# Shaping a minibinder against endoribonuclease L-PSP

Our target is endoribonuclease L-PSP from Pseudomonadota.

Target sequence: MFISGQVAMKENGEIEAGGIEAQTRKTMENLIAALALADCTLDDVAKVGVWLDDPRDFWTFNRVYASYFPNGGPARSTVRSQIMVDAKVEIDAVVYKPLG

Starting minibinder: HRLIIELRLRNGGGTYISLVFYYEDPDGTIYTYDVDVEVSKTADGKVKIDILVIADSNISEAEVEEFAARLVDRARDFFGEDAIITVTWVIEQ

Every structure and outcome here comes from computed predictions of the interface, and none is measured.

## The first strand and the helix

We begin with His1Met + Arg74Ile, a mutant predicted to bind more weakly. His1, on the binder's first strand, rests against target Leu99, while Arg74, on its helix, hydrogen-bonds to the backbone of target Leu37. An isoleucine side chain cannot make that bond, but without a reliable model of the complex we cannot assign blame.

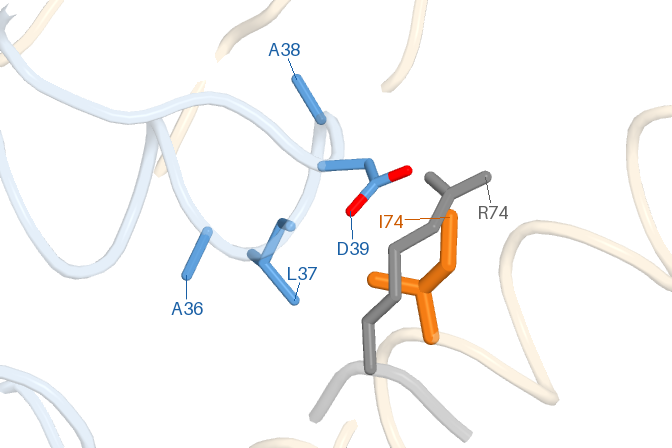
Arg74Ile beside target Leu37 and Asp39, with the old side chain gray, the new one orange and target residues blue. Throughout, dashed lines are the polar contacts of just the one model drawn; a bond that most other predictions lack is treated as absent in the text.

Arg2Lys + Leu7Tyr + Arg8Lys + Phe78Met gives a predicted loss. The original Leu7 sits against target Ala34 and Leu35, a nonpolar patch where tyrosine may be too bulky. That is a guess, since this mutant's placement is uncertain.

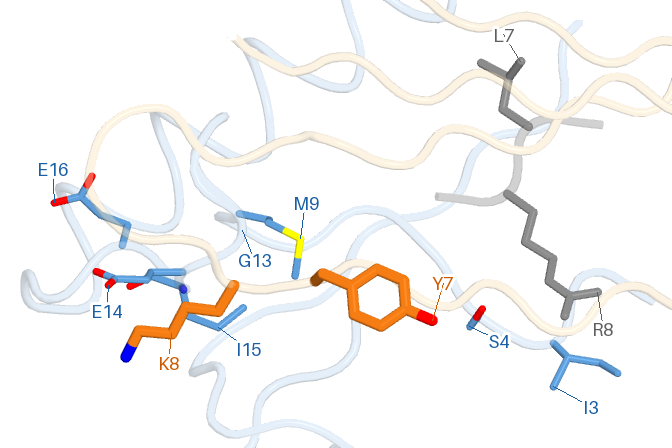
Leu7Tyr + Arg8Lys overlaid on the earlier pose, with target Ile3, Ser4 and Met9.

With Glu6Thr + Leu9Ile + Tyr23Glu + Arg74Ser, predicted affinity falls sharply. No dependable pose emerges, though putting a charge where Tyr23, on the second strand, meets target Leu99 is a plausible cost.

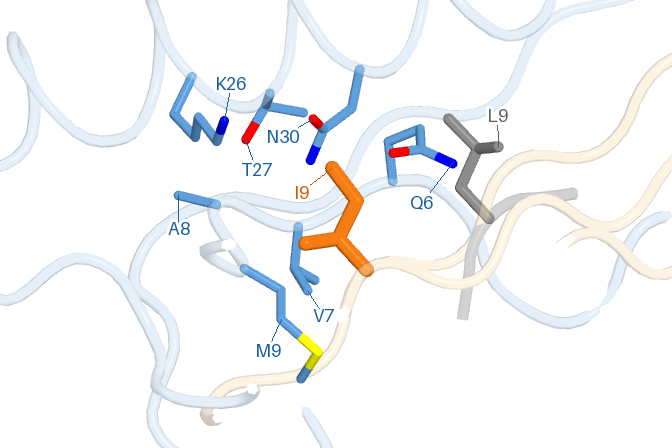
Leu9Ile overlaid on the earlier pose, with target Gln6, Thr27 and Asn30.

Now take Leu9Val + Arg74Asn, which is expected to help. Valine stays against target Gly5 and Gln6, though the backbone bond to Gly5 goes. Asparagine keeps the hydrogen bond to target Leu37, suggesting that a short, neutral donor suffices. Either edit could be responsible, and both enter the working design, our best so far and the basis for each comparison.

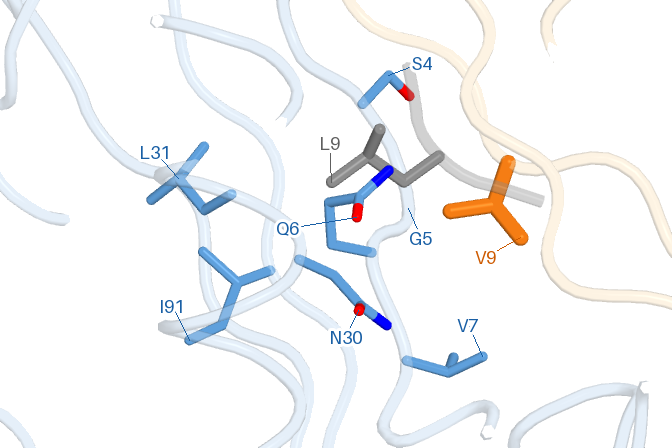
Leu9Val with target Gly5, Gln6 and Asn30.

Leu7Val + Ala75Trp is expected to hurt. Val7 meets target Leu31 instead of Ala34, and tryptophan reaches from the binder's helix onto target Ala33, Ala36 and Leu37. The binder shifts and its Val37 leaves target Leu37, so the ring may be displacing useful packing.

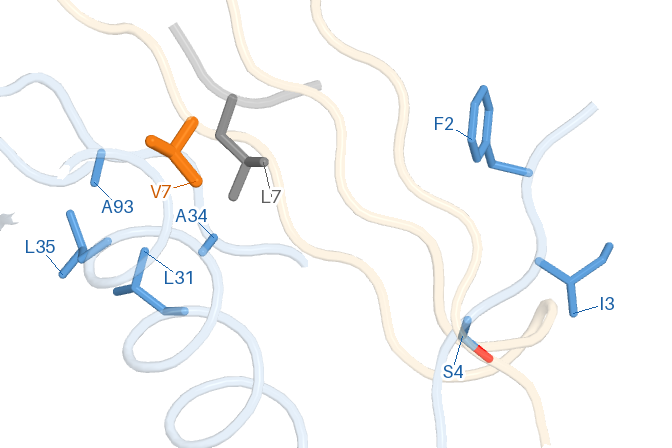
Leu7Val with target Leu31, Ala34 and Ala93.

His1Ser + Ile5Val brings a predicted gain. Both strand positions retain their backbone bonds, to target Leu99 and Val95 respectively, while the pose shifts. Smaller side chains may let the strand settle better, although the contacts offer no clear explanation. We carry both forward.

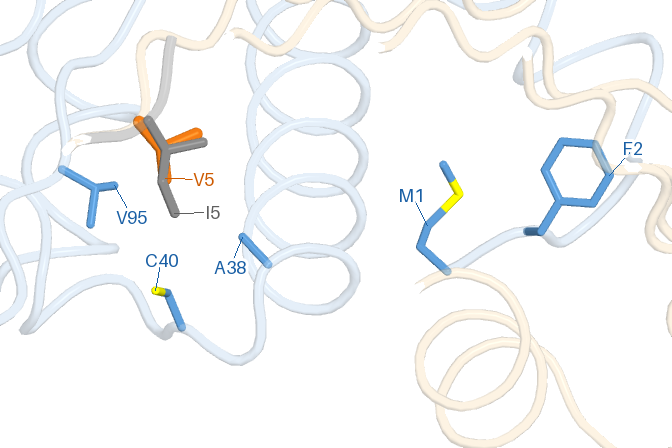
Ile5Val with target Ala38 and Val95.

## The target's helix and the strand beside it

What about Arg2Ala + Phe78Leu? Predicted affinity falls. Alanine gives up a hydrogen bond to target Tyr96. Phe78 spans Ile32, Ala33 and Ala36 on the target's helix, whereas leucine trades Ile32 for Leu37. Binder Arg8 also loses its salt bridge to target Glu90, leaving several possible causes.

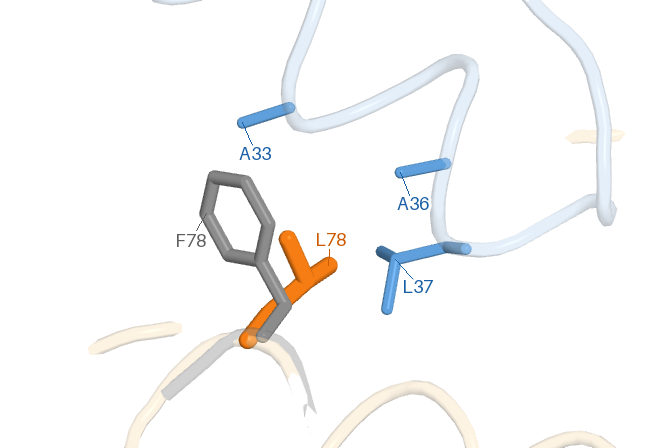
Phe78Leu with target Ala33, Ala36 and Leu37, the old binder overlaid on the new pose.

Tyr23Glu + Phe78Trp is predicted to bind much more weakly. Tryptophan keeps phenylalanine's partners, but glutamate abandons target Leu99, and binder Arg8 again parts from target Glu90. Both mutants carrying Glu23 have fared badly, which suggests a poor match between charge and leucine, though neither isolates it.

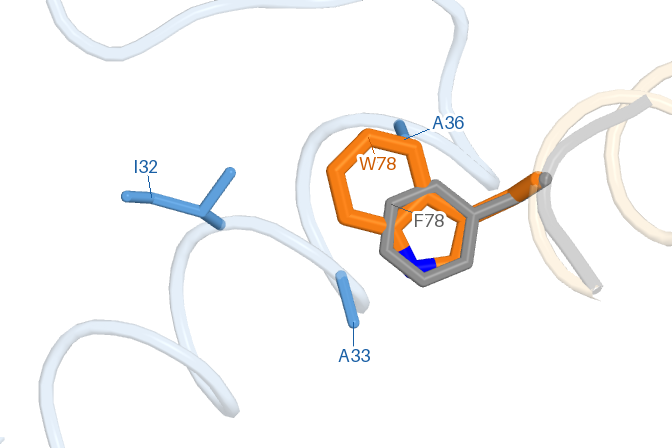
Phe78Trp with target Ile32, Ala33 and Ala36, the old binder overlaid on the new pose.

Leu7Ile + Val9Asp leaves predicted affinity about level. Ile7 picks up target Leu31, while Asp9 surrenders valine's packing and its backbone bond to target Ile91. A gain and a loss may be cancelling. The working design stays unchanged.

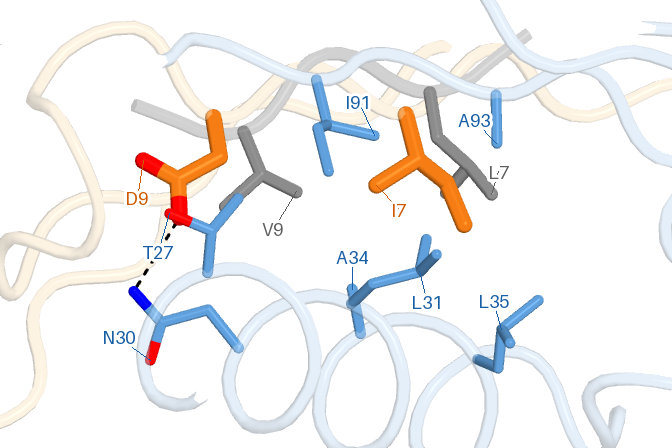
Leu7Ile + Val9Asp with target Asn30, Leu31 and Ile91.

Leu7Ile + Asn11Pro + Thr15Ser + Ile59Val is predicted to bind more tightly. Ile7 again reaches target Leu31, and this time Val9 remains, adding contact with target Thr27 and Ile91. In the following loop, Pro11 exchanges asparagine's hydrogen bonds for a backbone bond to target Glu16 and packing against target Gln23, Lys26, Ala87 and Val89. Ser15 and Val59 make no lasting contact, so the snugger strand and loop seem the likelier source. All four edits stay.

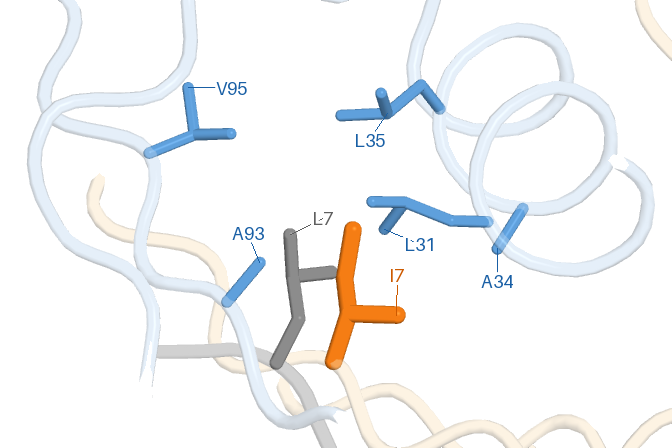
Leu7Ile with target Leu31, Ala34 and Leu35.

For Gly13Pro + Phe78Ile, we see a predicted loss. The loop proline has no stable partner, and isoleucine misses target Ile32. A new salt bridge from binder Arg70 to target Asp39 apparently fails to compensate.

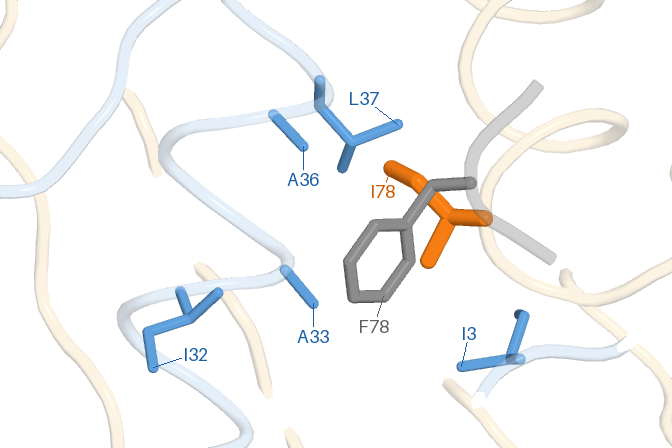
Phe78Ile with target Ile32, Ala33, Ala36 and Leu37.

Ser1Ile + Arg2Trp + Leu3Glu + Ile7Phe is expected to hurt badly. The first strand loses its backbone bonds to target Ala93, Val95, Lys97 and Leu99, and Phe7 bonds to target Ser4 instead. The fresh aromatic contacts seem a poor exchange for that strand pairing.

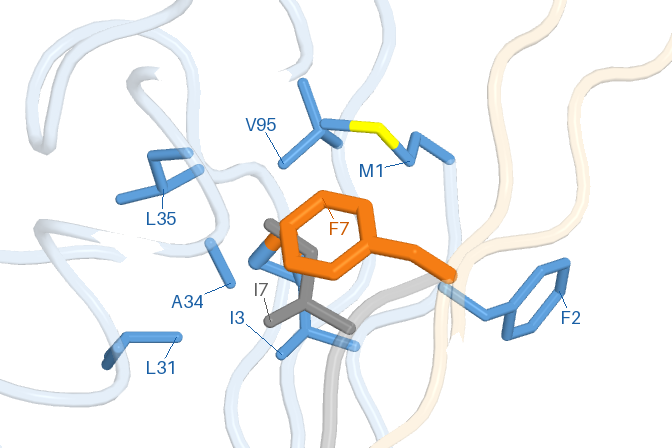
Ile7Phe with target Ile3, Ala34, Leu35 and Val95.

Predicted affinity drops with Gly13Leu + Phe78Leu. Leu13 finds target Glu14, but Leu78 again lacks target Ile32, and binder Ile17 leaves target Asn30. The recurring pattern suggests that phenylalanine covers this helix better than a branched side chain does.

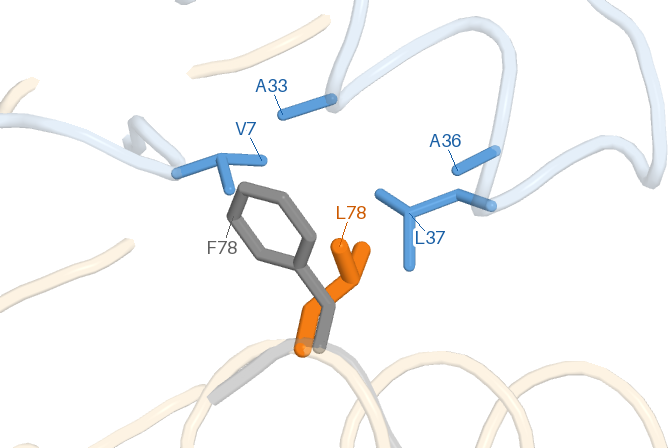
Phe78Leu with target Ala33, Ala36 and Leu37, the old binder overlaid on the new pose.

Val5Glu + Phe78Met produces a large predicted loss. The complex cannot be modelled with confidence. Val5 pairs with target Val95, so glutamate may be bringing a charge into a nonpolar seam just as the ring at 78 disappears.

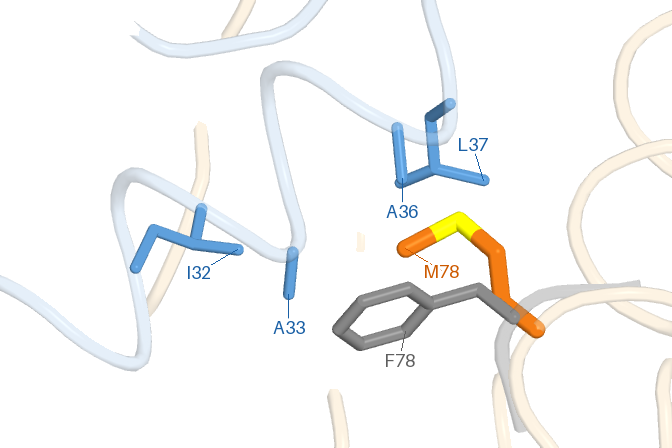
Phe78Met overlaid on the earlier pose, with target Ile32, Ala33 and Ala36.

## The second strand and its neighbours

Val5Ala + Tyr16His + Asn74Lys is predicted to bind far more weakly. Ala5 keeps its backbone bond, but position 16 moves from target Gly13, Glu14 and Ile15 to Gln6. Lysine swaps the hydrogen bond to target Leu37 for a salt bridge with target Asp39. The whole binder shifts, and its Phe78 loses target Ile32, perhaps outweighing the new charge pair.

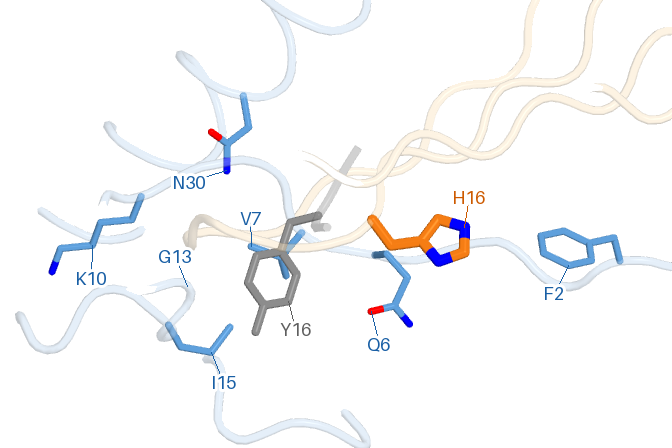
Tyr16His with target Gln6, Gly13 and Ile15.

With Ile7Thr + Tyr23Phe + Ala75Ser + Phe79Leu, predicted affinity falls steeply. Threonine would put a hydroxyl where Ile7 meets target Leu31, Ala34 and Leu35. That looks unfavorable, but we have no trustworthy pose to check.

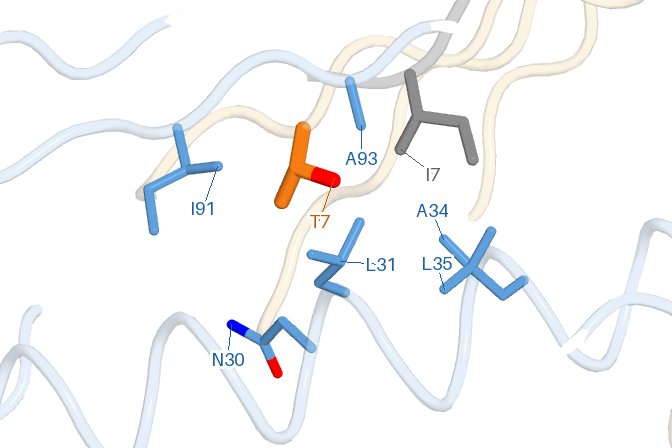
Ile7Thr overlaid on the earlier pose, with target Leu31, Ala34 and Leu35.

Consider Pro11Ala + Leu19Met + Ala69Asp: predicted affinity rises. Ala11 keeps target Lys26 and makes a backbone hydrogen bond to target Thr27. The longer Met19 retains target Ala34 and extends to Leu37, while binder Phe79 gains target Ala33. Asp69 has no consistent contact. Fuller coverage of the target's helix may explain the gain, and all three join the working design.

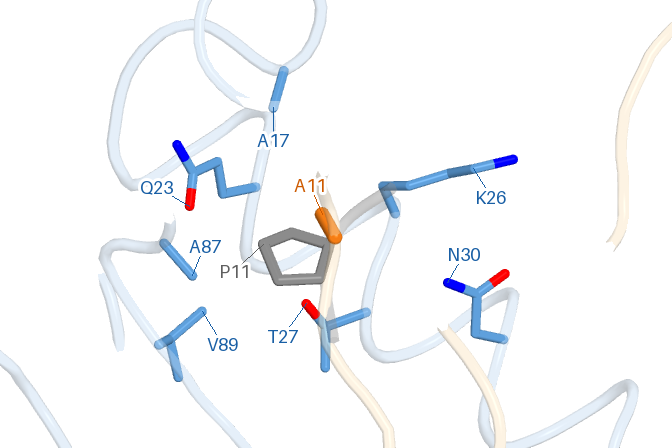
Pro11Ala with target Lys26 and Thr27.

Ile4Phe + Phe21Tyr + Leu71Met + Ala75Phe is expected to hurt considerably. The first three keep their respective target partners, Tyr96, Ala38 and Leu37. Phe75 presses onto target Ala33 and Leu37, and binder Val37 loses its contact, as it does with Trp75. Crowding is plausible, but the contacts hardly explain so large a drop.

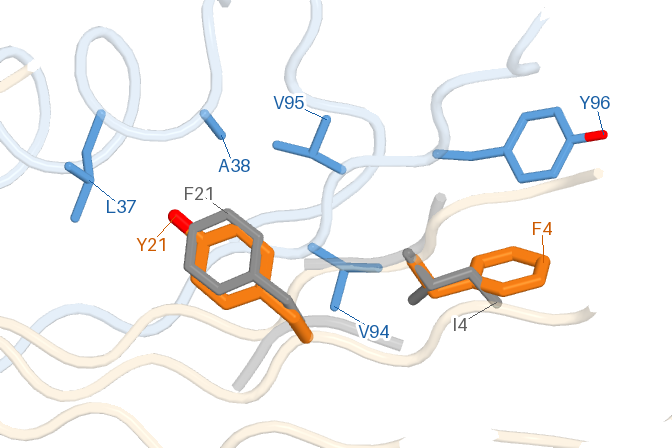
Ile4Phe + Phe21Tyr with target Ala38 and Tyr96.

Arg2Met + Ile4Ala + Phe21Gln + Ile51Leu comes out as a predicted loss. Met2 gains packing against target Tyr96 and Lys97, and Leu51 only grazes target Leu37. Ala4 and Gln21 still meet target Tyr96 and Ala38, but probably offer them less nonpolar surface.

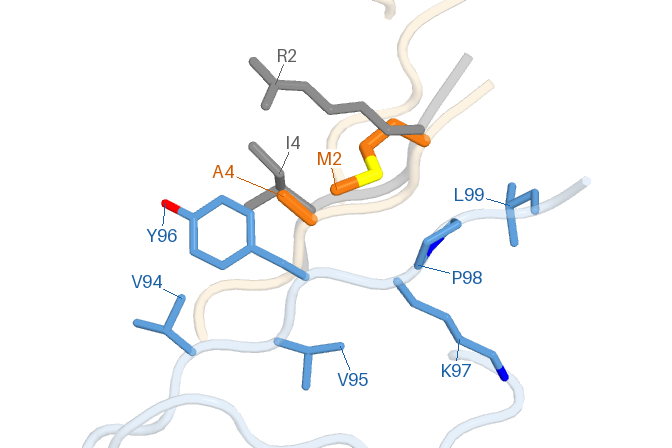
Arg2Met + Ile4Ala with target Tyr96 and Lys97.

## The whole interface

Our best design carries His1Ser + Ile5Val + Leu7Ile + Leu9Val + Asn11Ala + Thr15Ser + Leu19Met + Ile59Val + Ala69Asp + Arg74Asn. It is predicted to bind far more tightly than the start, with a confidently modelled interface.

Final sequence: SRLIVEIRVRAGGGSYISMVFYYEDPDGTIYTYDVDVEVSKTADGKVKIDILVIADSNVSEAEVEEFADRLVDNARDFFGEDAIITVTWVIEQ

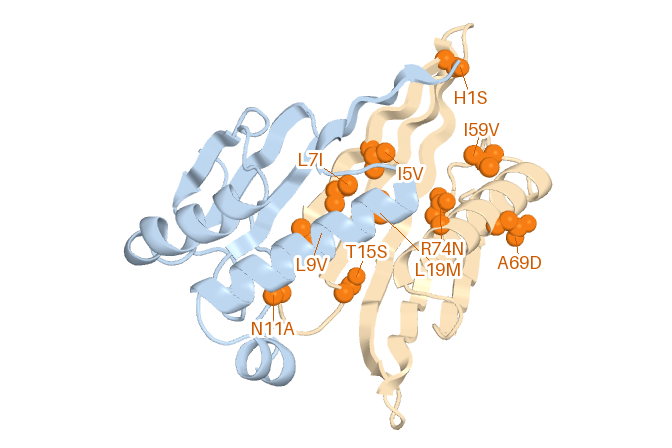
The final complex, with the target pale blue, the binder pale orange and side chains that differ from the start as orange spheres.

So what does this target want? The predictions favor a first strand whose backbone, at positions 1, 3, 5, 7 and 9, pairs with target Leu99, Lys97, Val95, Ala93 and Ile91. They favor modest nonpolar side chains along it, particularly Val5, Ile7 and Val9. Nearby, binder Arg8 and Arg10 meet target Glu90, with Arg8 also reaching target Asp92.

Against the target's helix, the predictions favor a nonpolar face built from binder Ile17, Met19, Phe21, Val37, Leu71, Phe78 and Phe79, with Asn74 donating a hydrogen bond to the backbone of target Leu37.

They disfavor glutamate at binder positions 3, 5 and 23, aromatic or polar residues at 7, large rings at 75, and replacing Phe78. Every mutant combines edits, so each of these preferences remains an inference.